# Designing a nanobody against an arsenate reductase-related protein

The target is an arsenate reductase-related protein from Alicyclobacillus.

Target sequence: MYSLYHLYGYRRCSTCRNAQAFLERLGADVSFHDIVEHPPDVATLHTWLEAVGGDIRSLVNTRGEVYRRRGLKEVAWPVDTWLEEMHRDGKLIRRPVLVTPSERVIVGFDEAAYRDAVAEEQAP

Starting nanobody, numbered sequentially along the chain: QVKLEESGGGSVQTGGSLRLTCAASGRTGRVRAMGWFRQAPGKEREFVSGIRWRDGYTGYADSVKGRFTISRDNAKNTVDLQMNSLKPEDTAIYYCAAKEGYLGIRRIERYDYWGQGTQVTVSS

The two are predicted to dock like this:
Amino acid sequence: MYSLYHLYGYRRCSTCRNAQAFLERLGADVSFHDIVEHPPDVATLHTWLEAVGGDIRSLVNTRGEVYRRRGLKEVAWPVDTWLEEMHRDGKLIRRPVLVTPSERVIVGFDEAAYRDAVAEEQAP
Amino acid sequence: QVKLEESGGGSVQTGGSLRLTCAASGRTGRVRAMGWFRQAPGKEREFVSGIRWRDGYTGYADSVKGRFTISRDNAKNTVDLQMNSLKPEDTAIYYCAAKEGYLGIRRIERYDYWGQGTQVTVSS
């Protein structure tokens, strides 16, 4: 069976490009999705929230200019508002996000986690 | 092909406890999550509890939170459902299910393999 990895990121983000290159060196077949040009819909973001155990803050790009400029450290938004704002502006989403063929979700580029995920997909 | 076998069902009085076990066998290396569903007479099958294999993340239906506990044993390829403080409305056939993806543990349509079910009856 053909297995496709989905990498969500921003094409001008060097960390995202490094993550894609790393996965390809491991032999993964990667489809890249630009979250700024095509922000994920709320349903997709909800699945990522499930994967991180409901921790919305782990999905937020708190180091980003949008987060700082809008003063989002000070807000107390409910989860659904966070997801709607992420859909409106993909720069608010922490990147990259890797979704493996078996739907494991890894937020941020972590080489050890990526190696482990690829090995898991290749196990009999 | 993954085979699921439930055990531990039976009859108890209100307030009692039962422990269900589901044993997975066959080609289990791609199982990523398992769960329990139940179907009462005249009702649709509904989610009870689920667990992700890799990280142990658990979900529960609101109606069973605090009373039921799901756990896994990776070495035995089993999943248990400890059911405490049982009520007559918990009476149902309980089905074990398994899926090859990590996401959507609450979604019945995401489960690939099903057991044959075990009856749980809670009397007044």

Every structure and binding outcome here is a computer prediction, not a measurement.

## The CDR loops along the target's acidic surface

Q: The parent, meaning the best design so far, is initially the starting nanobody. Its CDR1 residue Arg30 grazes target Glu121 and Ala123, while Arg52 in CDR2 hydrogen-bonds to the backbone of target Glu50 and Ala51. What do the replacements R30Y and R52E do together?

A: The design scores far below the parent, with no reliable binding pose. A glutamate at 52 cannot donate those hydrogen bonds and may repel target Glu50, though R30Y could also contribute.

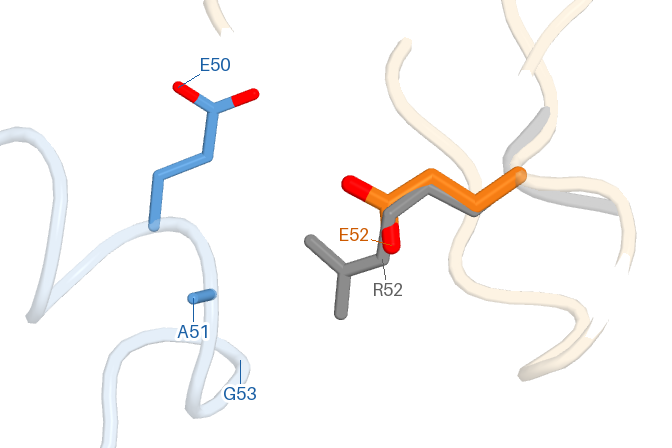
R52E overlaid on the parent's pose near target Glu50, Ala51 and Gly53, with the old side chain gray, the new one orange and the target blue. Here and below, any dashes link polar atoms that lie close in one sampled model; the text counts only contacts that most of the models share.

Q: Binder Arg54 in CDR2 forms salt bridges with target Asp116 and Glu120, despite lying against target Arg104. Leu103 in CDR3 rests on target Thr47, Ala51, Glu103 and Val105. How does R54Q with L103H fare?

A: It scores far below the parent and finds no convincing pose. Glutamine gives up the charge pairing and histidine brings polarity to a partly nonpolar patch, so either could be responsible.

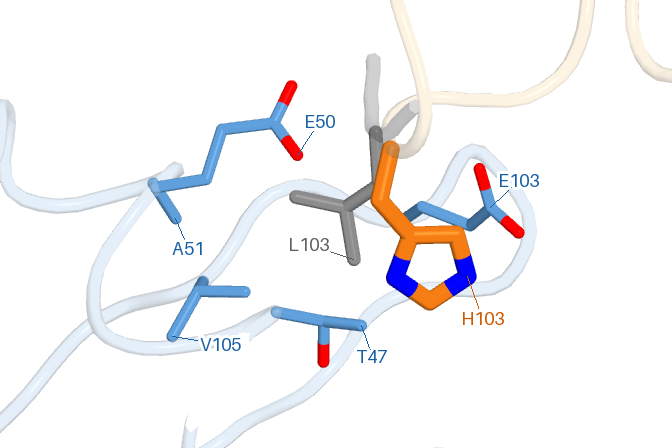
L103H overlaid on the parent's pose among target Thr47, Glu50, Ala51, Glu103 and Val105.

Q: Binder Val31 in CDR1 has no lasting contact with the target. Does V31I matter?

A: The design scores about level with the parent, which stays. Isoleucine makes no lasting contact either, so its extra carbon probably has nothing to touch.

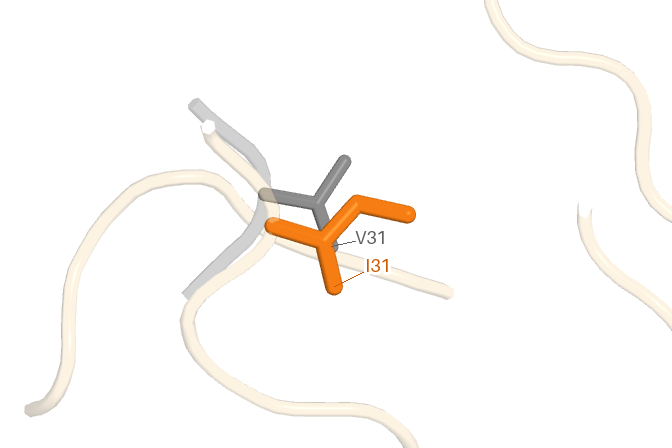
V31I, with no target residue near enough to draw.

Q: Binder Tyr57 in CDR2 leans on target Gly53, and Arg30 lies at the edge of the site. What follows from R30D with Y57F?

A: The result is far below the parent, and its pose is uncertain. Phenylalanine keeps the ring, so the new negative charge near target Glu121 is a plausible cause, but the lost hydroxyl cannot be ruled out.

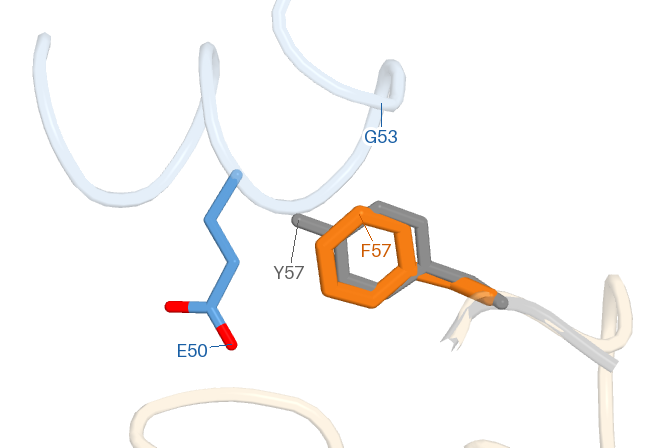
Y57F overlaid on the parent's pose beside target Glu50 and Gly53.

Q: Binder Arg32 in CDR1 hydrogen-bonds to target Ser102 and pairs with Glu120. The backbone of Gly104 in CDR3 bonds to target Glu50. What about R32I with G104V?

A: This pair scores far below the parent, with no dependable pose. Isoleucine cannot reproduce arginine's polar contacts, and valine's branching near the backbone might also strain the loop.

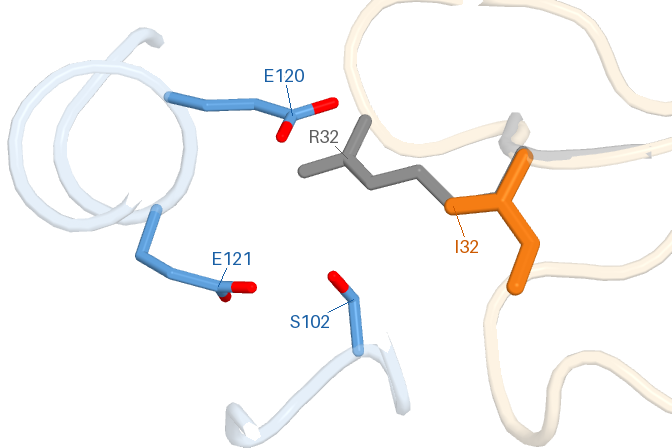
R32I overlaid on the parent's pose near target Ser102, Glu120 and Glu121.

Q: Return to binder Arg54, with its salt bridges, and Leu103, with its packing. How do R54E and L103T compare?

A: Together they score far below the parent and yield no trustworthy pose. Glutamate would face the like charges of target Asp116 and Glu120, while threonine is smaller and more polar than leucine. Their effects cannot be separated.

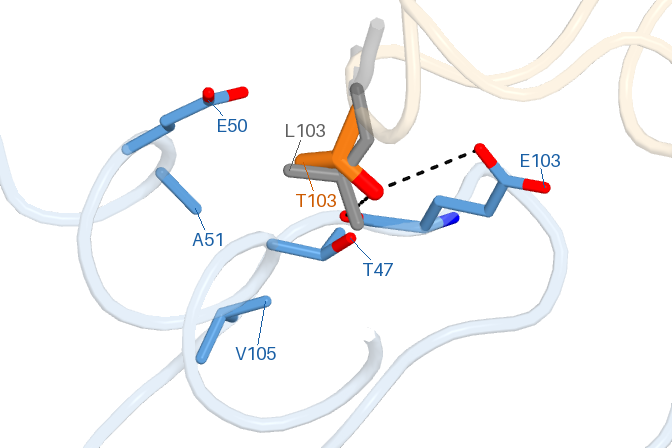
L103T among target Thr47, Glu50, Ala51, Glu103 and Val105.

Q: Binder Arg30 skims the target's tail, Arg54 pairs with its acids, and Tyr57 rests on its Gly53. What happens with R30T, R54K and Y57W?

A: The design scores below the parent, again without a settled pose. Keeping a positive charge at 54 and a ring at 57 is not enough in this combination. Exact shape may matter, or Arg30 may do more than its light contact suggests.

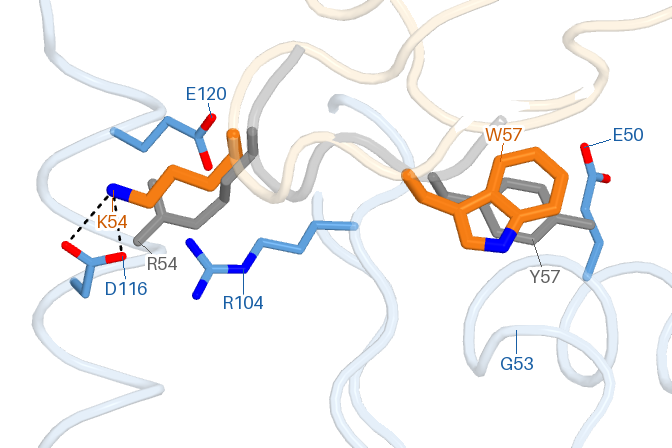
R54K and Y57W with target Glu50, Gly53, Arg104, Asp116 and Glu120.

## The rim of the site and the CDR2 contact

Q: Binder Gly29 in CDR1 brushes target Pro124. In CDR3, Glu100 brushes target Ser102, and the backbone of Ile105 bonds to target Glu50. What comes of G29S, E100R and I105L?

A: This design scores above the parent and takes its place. Ser29 hydrogen-bonds to the backbone of target Pro124, Arg100 still only grazes Ser102, and Leu105 keeps the bond to Glu50. Binder Arg32 loses its salt bridge to target Glu120. The new hydrogen bond may help, as may removing a negative charge near an acidic surface, but no replacement is isolated.

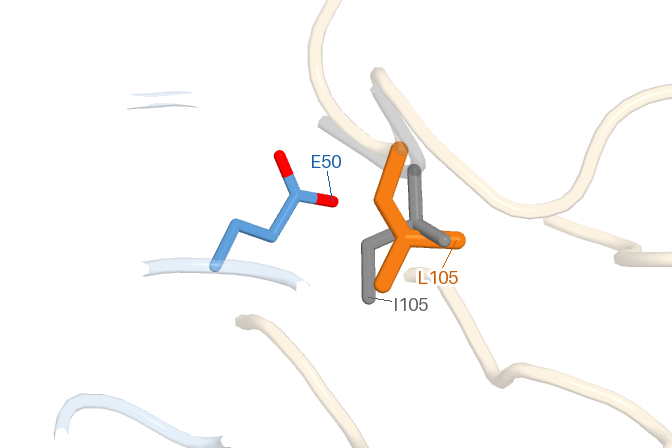
I105L beside target Glu50.

Q: Binder Arg52 still bonds to the backbone of target Glu50 and Ala51 and lies against Ala51. What does R52Q do alone?

A: It scores below the parent. Gln52 hardly reaches either residue, and binder Leu103 loses its packing against target Glu50. Arginine's length and charge seem to suit the backbone carbonyls at this helix end, which also fits the earlier result with glutamate.

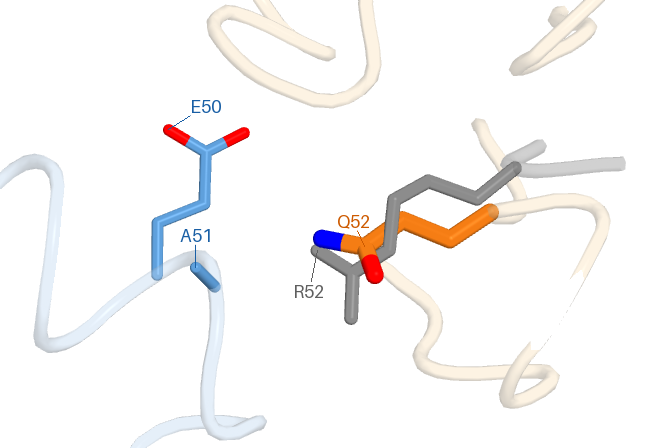
R52Q near target Glu50 and Ala51.

## CDR3 and its neighbors around target Ser102 and Glu103

Q: Binder Tyr102 pairs backbone to backbone with target Ser102, lies against Glu103, Arg104 and Glu120, and hydrogen-bonds to Glu120. Ser29 bonds to target Pro124. How does S29G with Y102R turn out?

A: It lands far below the parent, with no credible pose. The design gives up both the serine hydroxyl and a well-packed ring, and this comparison cannot apportion the loss.

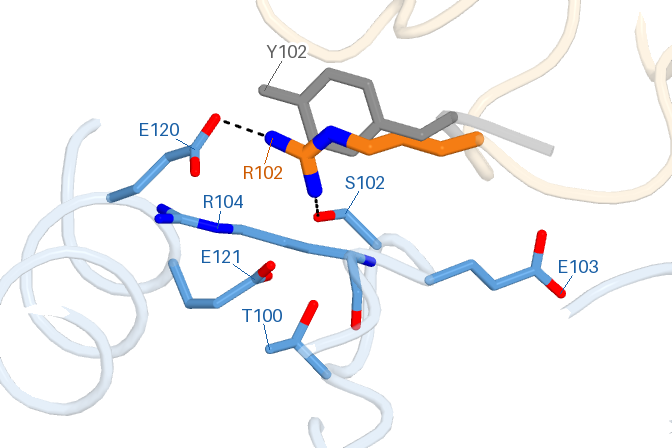
Y102R among target Ser102, Glu103, Arg104 and Glu120.

Q: And Y102R alone, replacing the ring that lies against target Arg104 and Glu120 while keeping binder Ser29?

A: This too scores far below the parent and lacks a reliable pose, so Y102R is sufficient for the drop. Although arginine could pair with target Glu120, it probably packs less well than the ring and crowds the positive Arg104.

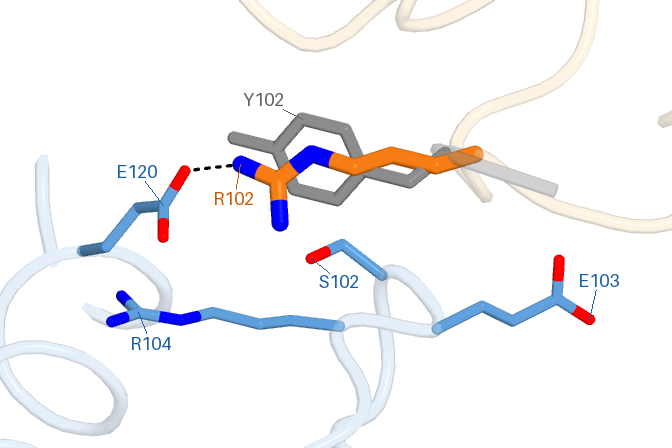
Y102R with target Ser102, Glu103, Arg104 and Glu120.

Q: Binder Trp53 in CDR2 has no persistent target contact, and Gly104 bonds to target Glu50 through its backbone. What is the effect of W53L with G104M?

A: The pair scores above the parent and is carried forward. Leu53 stays clear of the target, and Met104 keeps the backbone bond, so the contacts do not explain the gain. Position 104 can evidently hold an unbranched side chain.

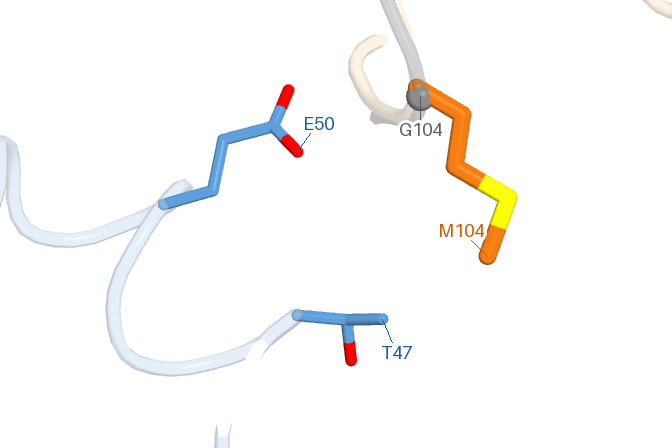
G104M near target Thr47 and Glu50.

Q: Binder Arg32 now lies against target Ser102 and Glu120, hydrogen-bonding to Ser102 and the backbone of Glu120. Where does R32T rank?

A: It scores below the parent. Thr32 makes no lasting contact. Binder Lys99 also loses a salt bridge to target Glu103, and Leu103 loses its backbone bond to that residue and its packing on Glu50. The long arginine may both reach the target and steady CDR3, consistent with the earlier isoleucine design.

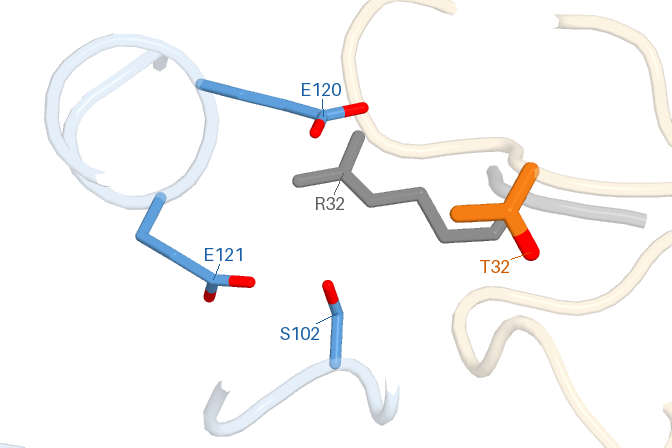
R32T near target Ser102, Glu120 and Glu121.

Q: Binder Leu103 nestles against target Thr47, Glu50, Ala51 and Glu103. Met104 bonds to target Glu50, and Arg110 in CDR3 pairs with target Glu103. What do L103F, M104G and R110K bring?

A: The design scores far below the parent. Phe103 trades target Glu50 and Ala51 for Val99 and Val105, and Gly104 loses steady contact. Lys110 keeps the salt bridge, Arg32 regains its own to target Glu120, and Lys99 loses its pairing with target Glu103. The bulkier ring may push the loop off the helix, though undoing G104M could also cost something.

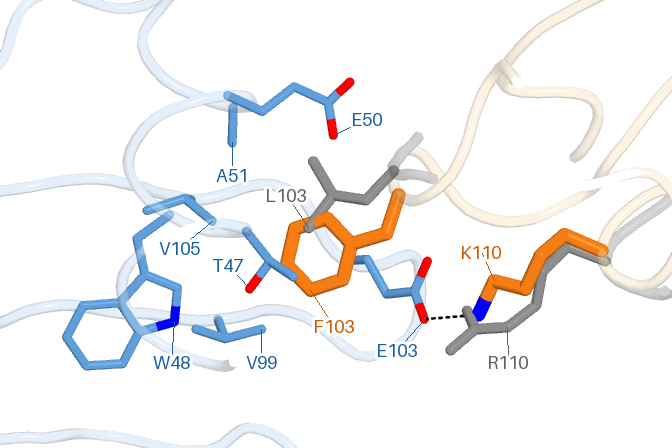
L103F and R110K with target Thr47, Glu50, Ala51, Val99, Glu103 and Val105.

Q: Binder Gly101 lightly touches target Ser102 and Glu103, next to the closely packed Tyr102. What does G101D do in company with Y102R?

A: The combination scores far below the parent, with no firm pose. Y102R has already had that effect alone, so little is learned about aspartate, although it would be expected to repel target Glu103.

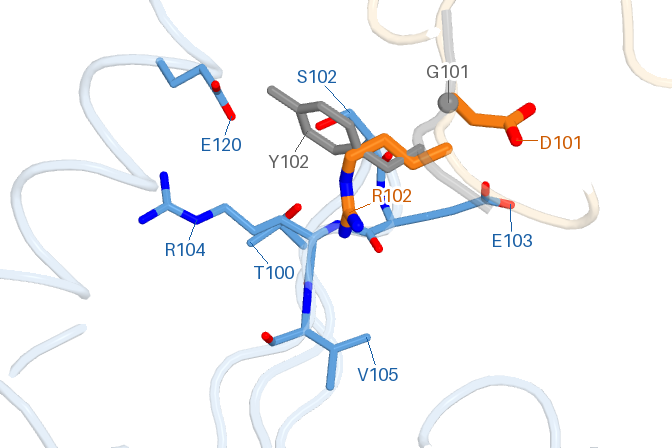
Y102R and G101D overlaid on the parent's pose near target Ser102, Glu103, Arg104 and Glu120.

Q: Binder Gly101 makes only that light contact, and Leu105 now just skims target Glu50. How do G101N and L105Y fare?

A: They score far below the parent. Asn101 packs against target Ser102 and Glu103, and Tyr105 against Glu50. Meanwhile binder Arg32 loses its packing on target Ser102, Leu103 its packing on Glu50, and Lys99 its salt bridge. The new side chains may gain contact by displacing their neighbors, but which is responsible is unclear.

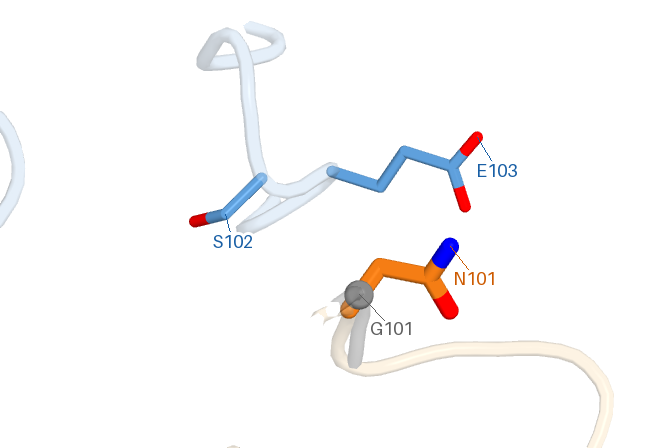
G101N beside target Ser102 and Glu103.

Q: What if binder Gly101, still grazing target Ser102 and Glu103, undergoes G101R alone?

A: The design scores above the parent and becomes the new one. Arg101 packs against both residues and forms a salt bridge with target Glu103, while binder Lys99 loses its own. Binder Leu103 gains contact with target Val105 and loses it with Glu50. Packing combined with a complementary charge, which neither aspartate nor asparagine offers, is the likely benefit.

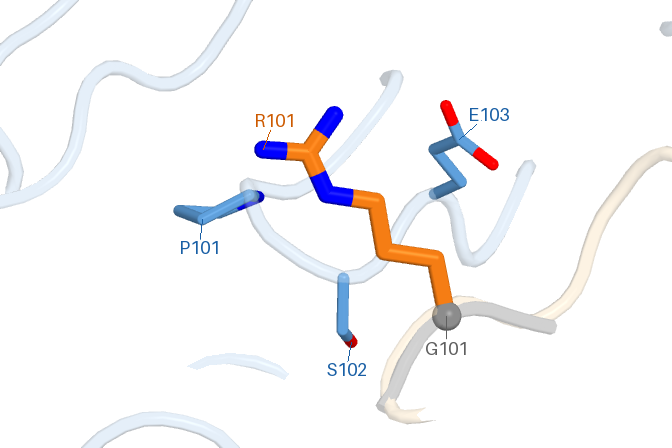
G101R near target Pro101, Ser102 and Glu103.

Q: Binder Arg100 only brushes target Ser102. What does R100Q change?

A: Its score is roughly even with the parent's, so Arg100 stays. Gln100 touches just as lightly, and binder Leu103 loses contact with target Val105. A positive charge at 100 appears dispensable in this setting.

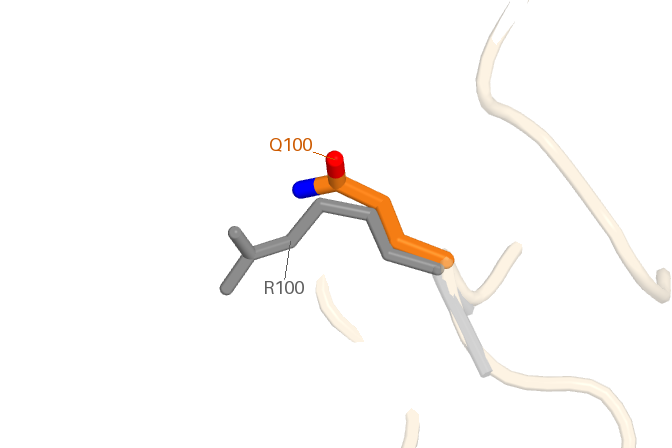
R100Q, with no target residue close enough to show.

## The whole interface

The best design carries G29S, W53L, E100R, G101R, G104M and I105L. It scores far above the starting nanobody, and its predicted interface is confident.

Final sequence: QVKLEESGGGSVQTGGSLRLTCAASGRTSRVRAMGWFRQAPGKEREFVSGIRLRDGYTGYADSVKGRFTISRDNAKNTVDLQMNSLKPEDTAIYYCAAKRRYLMLRRIERYDYWGQGTQVTVSS

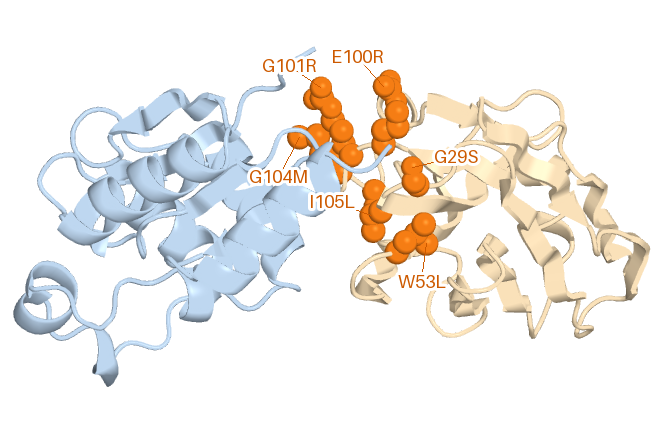
The final complex, with the target pale blue, the binder pale orange and the side chains that differ from the start as orange spheres.

The predictions favor long, positive side chains that reach the target's acids and backbone carbonyls. Binder Arg32 meets target Ser102 and Glu120, Arg52 meets the backbone of Glu50 and Ala51, Arg54 pairs with Asp116 and Glu120, and Arg101 and Arg110 pair with Glu103. Single replacements support arginine at 32, 52 and 101, while the case for 54 and 110 rests on contacts and combined changes.

At the center, the predictions favor tyrosine at binder position 102, against target Arg104 and Glu120, and leucine at 103, against target Thr47, Ala51 and Val105. Binder Met104 and Leu105 hold target Glu50 through their backbones, and Met104 also packs on Thr47 in the final model. At the rim, binder Ser29 and Arg30 hydrogen-bond to the backbone of the target's tail, and Tyr57 rests on target Glu50 and Gly53. Positions 31 and 100 tolerate the modest changes tried.

The predictions argue against shortening binder Arg32 or Arg52, and against arginine at 102, even on so acidic a surface. With less certainty, because these changes came in combinations, they also disfavor acidic residues facing the target's acids, polar or bulkier residues at 103, and tyrosine at 105.